The target was a luciferase domain-containing protein from Aspergillus.

Target sequence: MWYIQTLVTSFYALADRNPDIIKCAKSELELHADAIFLATESLINRNEKTRQLKGECVHIHRLKDYSLHMVLSPVDFFDAGWGQRHGFSGVKIPRPLTGGRQIDLPSEYLLIYAPRTKEEVTLVMGLISASLRYLTGAEVQ

Starting minibinder sequence: MKFTEEQKLMLIEIIAKQNPNGKDIVEAVKKGEDISKIKVNAERYAPYGKKGEVTLEEALERIEDELEDLLIIFN

Here is the predicted structure of the unmutated complex.
């Protein structure tokens, strides 16, 4: 679908336009997902949530259903209405379930539903910008 | 990916903590009750946007999918 390709293109273009704030790479939290990371250790270390996520702000399930995970403020999530909490948000995951790794997801870690229209792509890109603003205080272009 | 029965019980305990009757849910599972017939609050563990209750079997399948999607499940 053309709107899905627009989502993927816009996702990468956002990072390209804001290289001092963010960069794209493979997700450290989920296999087969592309992610937007904070560009520097200084940015990562300013916020406990970005430290918990090791700099990963948002990722897209490009090889699955194009849903996303991201952190949003409770206000932004309530206003959007287009998602649900991740099953492990704010949960202490027992180490036998993770192969010994410590994974701490913030309580605001969300599943954002895949867009189905161009209007919904615009909404999702707005949510990504809001997430970055919440986590960093920075505006993205 | 396949989870052991011990791992599945751990996941069920996580689901149960999200429910006010969580202790009863865990006891029912330990007694061997059919998880397709146990109802749980579904907000985090249901098909997208569904509210209300789902079966524990459905919730377990959902949380297993989410754990498998995390990079580190038992490779």
């Amino acid at each position: 679908m053309w709107y899905i390709q627009t989502l993927v293109t816009s996702f990468y273009a956002l990072a390209d336009r804001n290289p001092d704030i963010i960069k794209c790479a493979k997700s450290e939290l989920e296999l087969h997902a592309d992610a937007i990371f904070l560009a520097t250790e200084s940015l990562i270390n300013r916020n406990e949530k970005t430290r918990q996520l090791k700099g990963e702000c948002v990722h897209i399930h490009r090889l699955k259903d194009y849903s996303l995970h991201m952190v949003l403020s409770p206000v932004d999530f309530f206003d959007a209405g287009w998602g649900q909490r991740h099953g492990f948000s704010g949960v202490k995951i027992p180490r036998p379930l993770t192969g010994g790794r410590q994974i701490d997801l913030p309580s605001e870690y969300l599943l954002i539903y895949a867009p189905r229209t161009k209007e919904e792509v615009t909404l999702v890109m707005g949510l990504i910008s809001a997430s970055l603003r919440y986590l960093t205080g920075a505006e993205v272009q | 990916m396949k989870f052991t029965e011990e791992q599945k019980l751990m996941l069920i305990e996580i689901i149960a903590k999200q429910n006010p009757n969580g202790k009863d849910i865990v006891e029912a599972v330990k007694k061997g009750e059919d998880i397709s017939k146990i109802k749980v609050n579904a907000e985090r563990y249901a098909p997208y946007g569904k509210k209300g209750e789902v079966t524990l079997e459905e919730a377990l399948e959902r949380i297993e999918d989410e754990l498998e999607d995390l990079l580190i499940i038992f490779n």

Every structure and every change in binding described here was predicted by computation rather than measured.

The first step made four edits to the binder: L to F at position 11, E to D at 43, I to V at 63 and E to Y at 66. In the modelled complex, this variant bound less favorably than the starting design, which remained the baseline. Binder L11 had touched both F88 and L97 of the target, whereas F11 kept only L97. Y66 lay against target H86, G87 and F88 but lacked the glutamate's hydrogen bond to the G87 backbone. Either loss could have mattered.

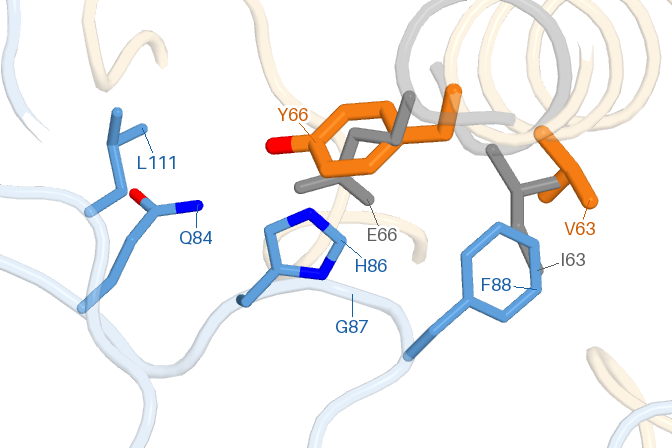
E to Y at 66 and I to V at 63 near target H86, G87 and F88, with old side chains gray, new ones orange and target residues blue. Each close-up shows one of several predicted models, with close polar atoms joined by dashes; the text goes by what most predictions agree on, which may be fewer bonds.

The second step changed R to W at position 62. After this edit, the binder showed a predicted gain in affinity and became the baseline. The arginine, on the third helix, had only grazed target Q84 and L111, while the tryptophan settled against L111. A broad indole ring probably covered that leucine better than a flexible, charged side chain could. Binder I14 also reached target F88, and the backbone of binder A46 hydrogen-bonded to target Q84.

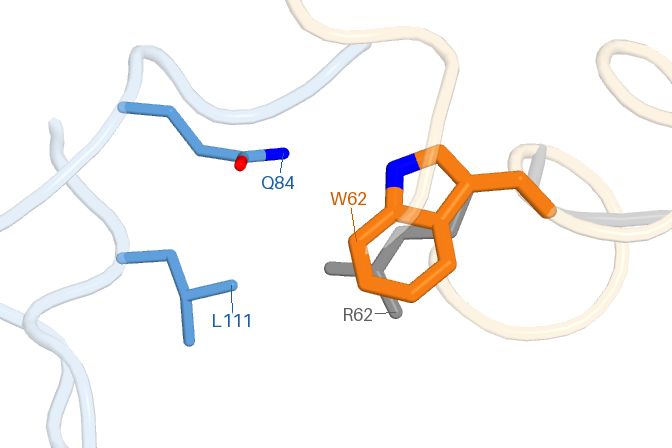
R to W at position 62, with target Q84 and L111.

Next came E to D at position 66 and F to M at 74. By the model's reckoning, this was a far weaker binder than the baseline, and it was dropped. D66 retained the hydrogen bond to target G87. Binder F74 had rested on target I103 and bonded through its backbone to R101, whereas M74 lay along T98, G99 and R101 with neither interaction. Losing the ring was a plausible cause, though the shorter acid may have contributed.

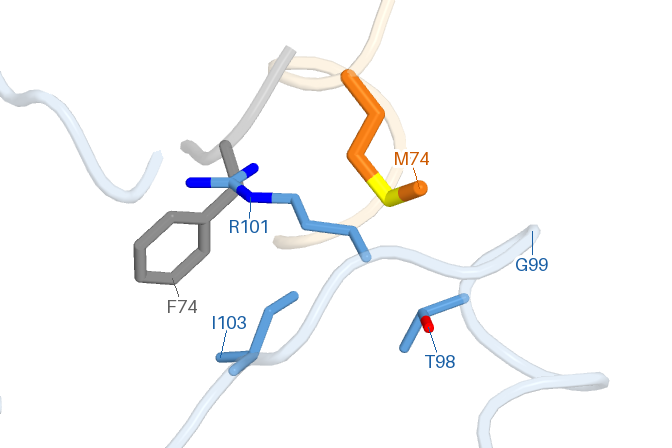
F to M at position 74 near target T98, G99, R101 and I103, with the old binder laid onto the new pose.

The fourth step paired P to K at position 47 with I to V at 72. The computed effect on binding was favorable, and both edits entered the baseline. In the binder's loop, P47 had brushed target Q84, and K47 found no lasting partner. On the third helix, V72 met target L31, where the isoleucine had made no stable contact. The backbone of binder R44 also gained a hydrogen bond to target Q84, perhaps because removing proline let the loop adjust, but the two edits could not be credited separately.

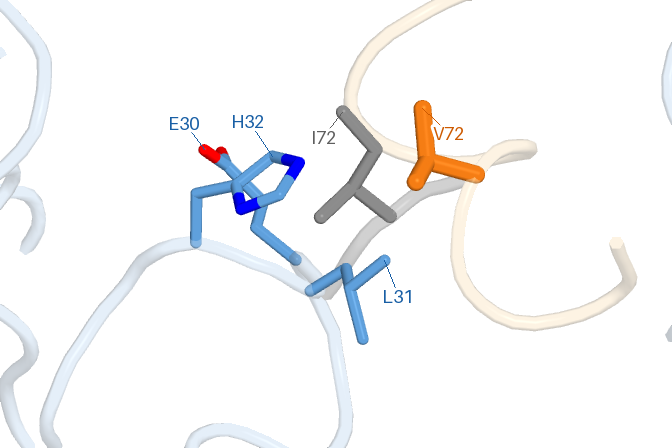
I to V at position 72, beside target E30, L31 and H32.

The fifth step combined Y to G at position 48, K to P at 50, W to R at 62 and L to I at 71. The variant lost predicted affinity and was set aside. Binder Y48 had leaned on target Y113 and hydrogen-bonded to D65, while glycine scarcely reached Y113. R62 gave up the packing against target L111, and position 50 stayed out of contact. I71 kept target T98 and added a backbone hydrogen bond to R101, apparently too little to offset losing two aromatic rings.

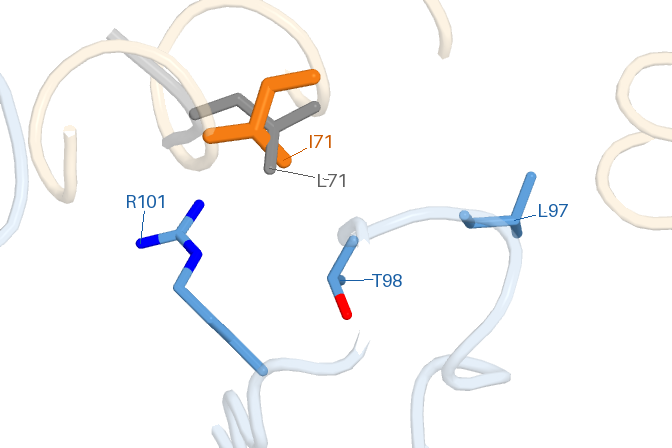
L to I at position 71, with target L97, T98 and R101.

The sixth step tried W to R at position 62, I to M at 63, V to Y at 72 and I to Y at 73. Modelled with the target, this variant bound less favorably than the baseline, which stood. M63 and Y72 kept their predecessors' partners, and Y73 held target E28 and L29 but let go of E30. R62 again hardly engaged target L111, a likely cost given the second step.

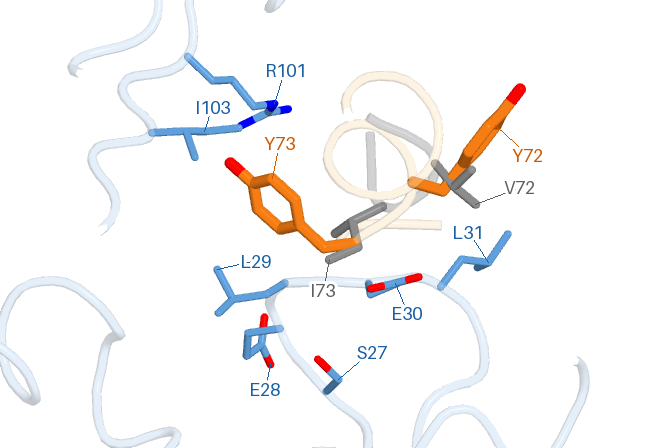
I to Y at 73 and V to Y at 72, near target E28, L29, E30 and L31.

The seventh step was E to P at position 43. After it, the binder showed a predicted loss in affinity, so the glutamate stayed. Neither residue did more than skim the target around Q84. Binder Y45 and G49 gained hydrogen bonds to the target, while binder I63 slipped off target G87. These contacts did not explain the loss.

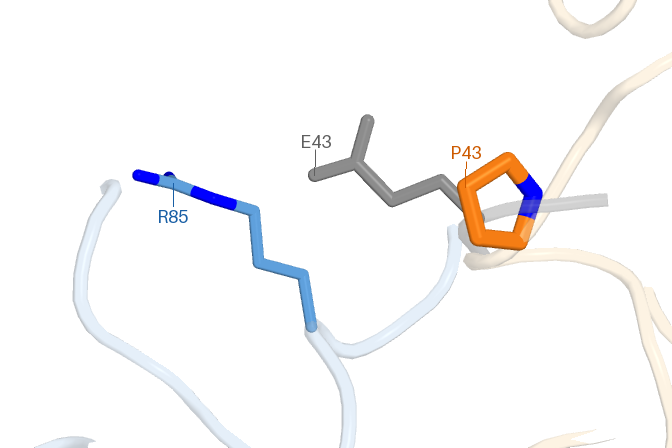
E to P at position 43, beside target R85.

The eighth step brought M to L at position 10, N to Q at 19, E to D at 43 and D to E at 69. The model judged this a stronger binder, and all four edits were carried forward. Binder D69 had formed a salt bridge with target K64 but sat close to the like-charged E30. Longer by one methylene, E69 instead hydrogen-bonded to target H59 and H61. L10 kept the methionine's contacts with target P96 and L97, positions 19 and 43 made little or no contact, and binder F74 picked up target L53 and K54. Relief of charge repulsion at 69 was an attractive explanation, although that edit was not isolated.

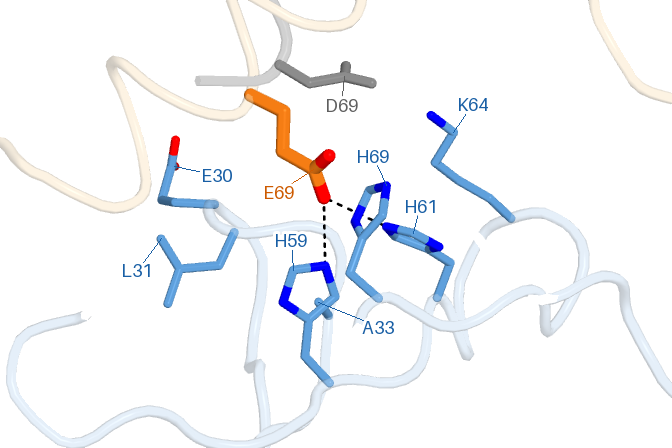
D to E at position 69, among target E30, H59, H61 and K64.

The ninth step changed L to I at position 70. Its computed effect on binding was probably unfavorable, and leucine was retained. L70 had fitted against target H86, F88 and L105, whereas I70 touched I103 instead. Binder E69 also left the target's H59 and H61 for E30 and K64. Branching nearer the backbone may have suited this spot less well, even at the same side-chain size.

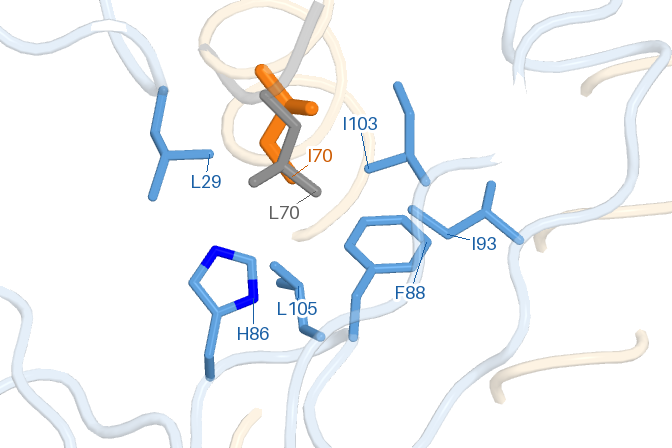
L to I at position 70, with target H86, F88, I103 and L105.

The tenth step reversed a charge, with K to E at position 47. The variant was predicted to lose affinity and was not kept. The lysine had lightly touched target D65, and the glutamate was just as marginal against Q84. An acid may have been less welcome near D65, but such faint contacts gave little evidence.

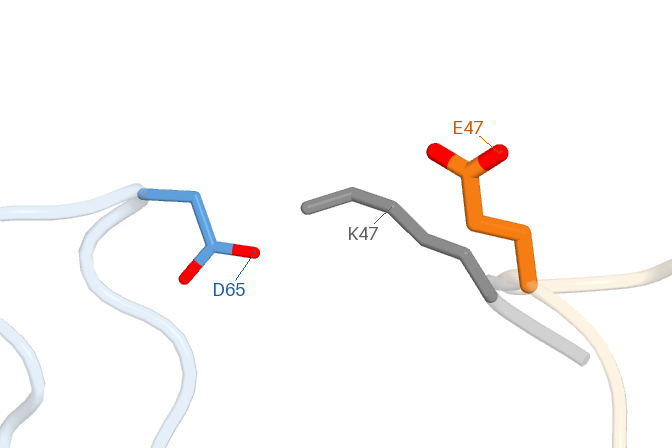
K to E at position 47, near target D65.

The eleventh step joined Y to L at position 48 with I to S at 63. In the computed complex, binding was far less favorable than for the baseline, and both edits were discarded. Binder Y48 had lain against target Y113, and I63 against target F88. The variant could not be placed reliably on the target, so there were no new contacts to interpret. Removing a ring at one site and putting a small polar group at another may have weakened two hydrophobic footholds at once.

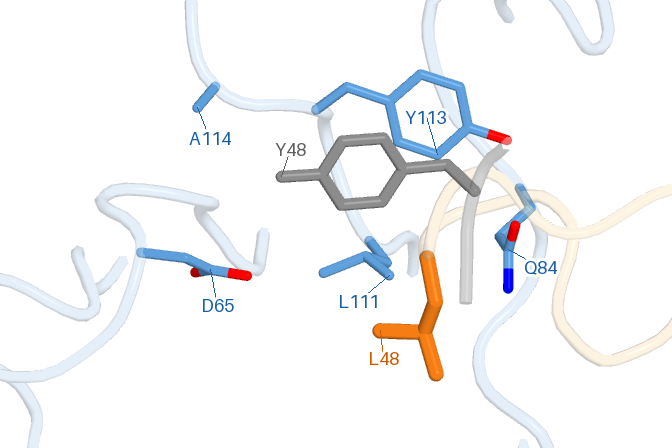
Y to L at position 48 near target D65 and Y113, with the variant laid onto the earlier design's pose.

The twelfth step made K to N at position 31, I to M at 63, E to D at 69 and V to F at 72. With these edits, expected affinity fell, and the baseline was unchanged. Binder position 31 remained off the interface, M63 added target G87 to its F88 contact, and F72 covered target E30 and L31. D69, however, surrendered the bonds to target H59 and H61 and returned to K64 and the repulsive E30. That fitted a preference for glutamate at 69 without proving it.

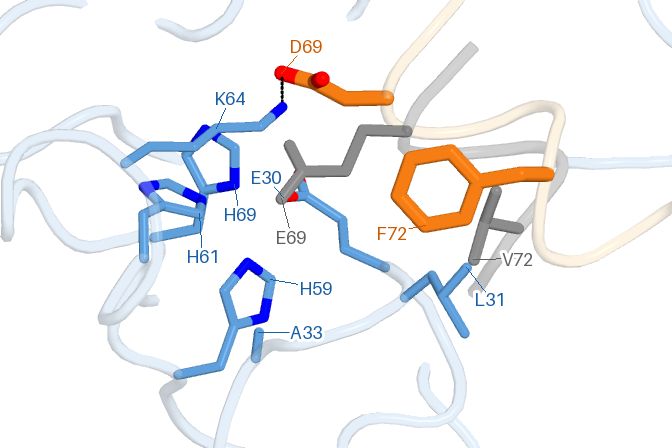
E to D at 69 and V to F at 72, with target E30, L31, H59, H61 and K64.

The thirteenth step introduced R to N at position 44, Y to R at 48, L to I at 67 and F to L at 74. By the model's estimate, this was a far weaker binder, and none of the edits survived. N44 lost the arginine's hydrogen bonds to the target backbone at H86 and S89. R48 still touched target Y113 but brought its positive charge near R116. I67 kept the leucine's partners, while L74 had no lasting contact where phenylalanine had spanned target L53, K54, I103 and L105. Several of these changes could have shared the blame.

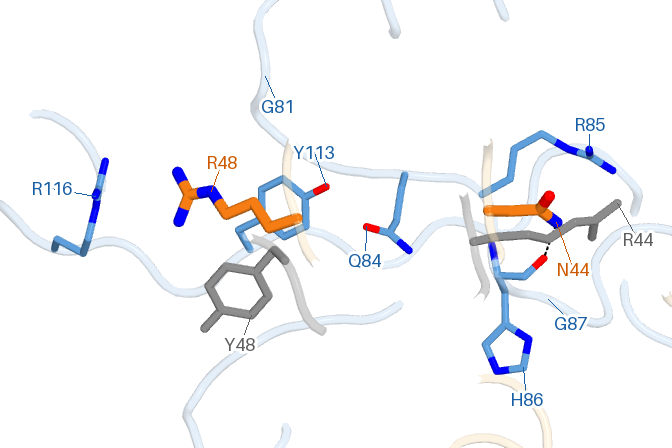
R to N at 44 and Y to R at 48, with target R85, H86, G87, Y113 and R116.

The fourteenth step was L to V at position 10, on the first helix. The predicted effect on binding was unfavorable, so leucine stayed. Valine kept target L97 but traded P96 for P94, and binder Q7 lost its hydrogen bond to the P96 backbone. Farther away, binder E69 lost its bonds to the target histidines. The shorter side chain seemed to seat the helix less well against this nonpolar patch.

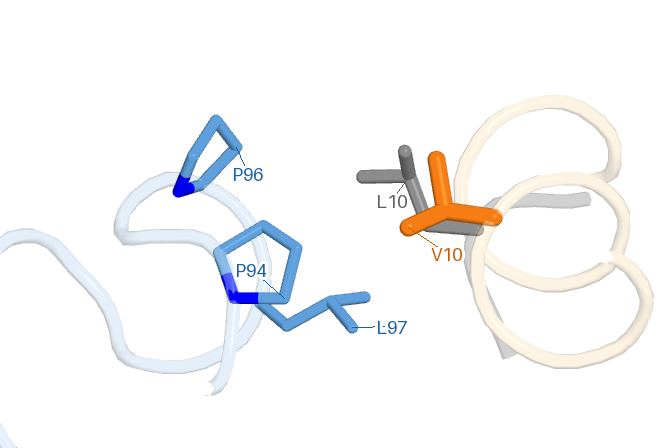
L to V at position 10, against target P94, P96 and L97.

The fifteenth step tried Y to L at position 48 on its own. The variant lost a great deal of predicted affinity and was rejected. Where tyrosine had rested on target Y113, leucine made no persistent contact. This edit was therefore enough for a large loss without the serine that accompanied it earlier, suggesting that the site needed the reach or flat face of the ring as well as hydrophobicity.

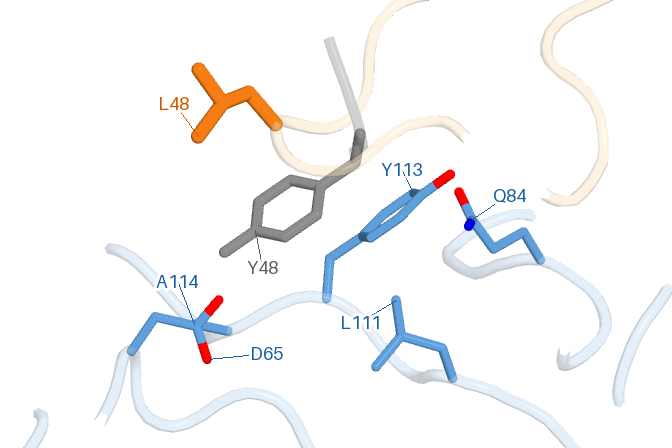
Y to L at position 48, with target D65, Q84, L111 and Y113.

The sixteenth step changed E to Y at position 69. In the modelled complex, the variant bound less favorably than the baseline, which kept its glutamate. The tyrosine lay against target E30 and made neither hydrogen bond to H59 or H61. As a lone edit, this gave more direct support to the idea that those polar contacts were worth more here than added bulk.

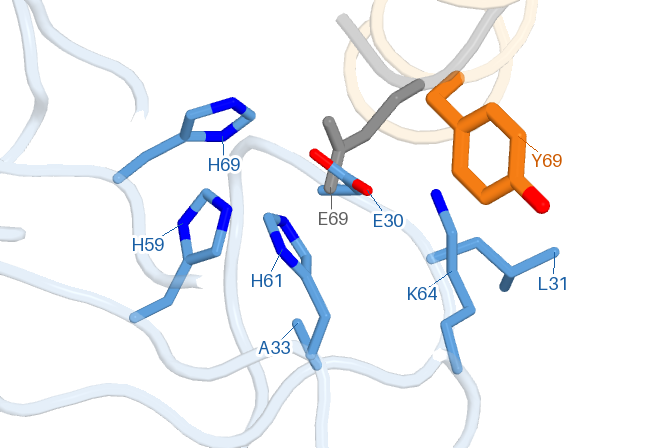
E to Y at position 69, near target E30, H59 and H61.

The seventeenth step was L to A at position 10. After this edit, the binder showed a large predicted loss in affinity, and the baseline held. Alanine touched only target L97, leaving P96, and binder Q7 again lost its bond to the P96 backbone. With valine worse than leucine and alanine far worse, the position appeared to need enough nonpolar length to cover both target residues.

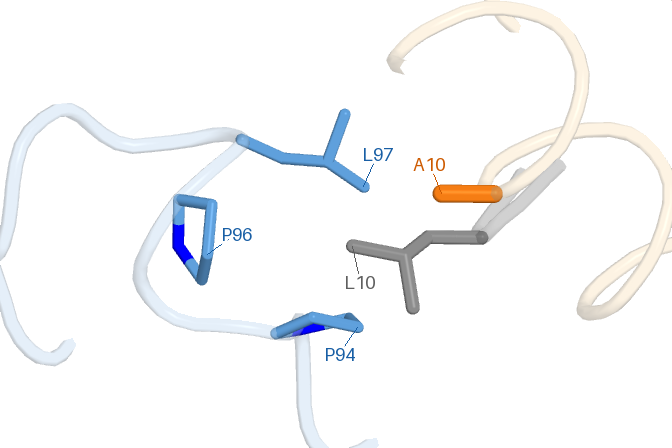
L to A at position 10, against target P94, P96 and L97.

The best design was thus the one from the eighth step, predicted to bind far better than the start and with a confidently modelled interface. It carried M to L at position 10, N to Q at 19, E to D at 43, P to K at 47, R to W at 62, D to E at 69 and I to V at 72.

Final sequence: MKFTEEQKLLLIEIIAKQQPNGKDIVEAVKKGEDISKIKVNADRYAKYGKKGEVTLEEALEWIEDELEELLVIFN

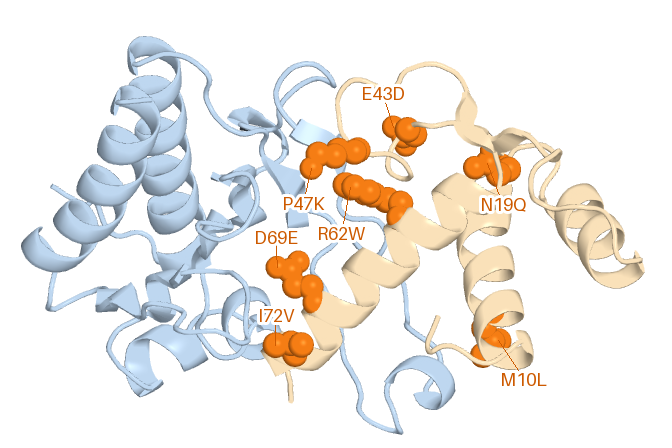
The whole final complex, with the target pale blue, the binder pale orange and side chains that differ from the start as orange spheres.

What the predictions favored against this target was a closely fitted hydrophobic face over its F88 and L97, supplied by binder L11, I14, I63 and L67. Leucine at 10 extended that face to target P96, alongside the hydrogen bond from binder Q7, and leucine was probably preferable to isoleucine at 70. Around this core they favored aromatic residues: tyrosine at 48 against target Y113, tryptophan at 62 against L111, and phenylalanine at 74 among L53, K54, I103 and L105. Single edits supported the first two, while the case for F74 rested on combined edits.

The favored polar residues were long enough to reach specific partners: arginine at 44 for the target backbone at H86 and S89, glutamate at 66 for the G87 backbone, and glutamate at 69 for H59 and H61. Of these, only position 69 was varied alone. The predictions argued against shortening position 10, removing the aromatic rings, and placing proline at 43, glutamate at 47 or tyrosine at 69. More tentatively, they favored keeping binder acids away from target E30 and positive charge away from target R116.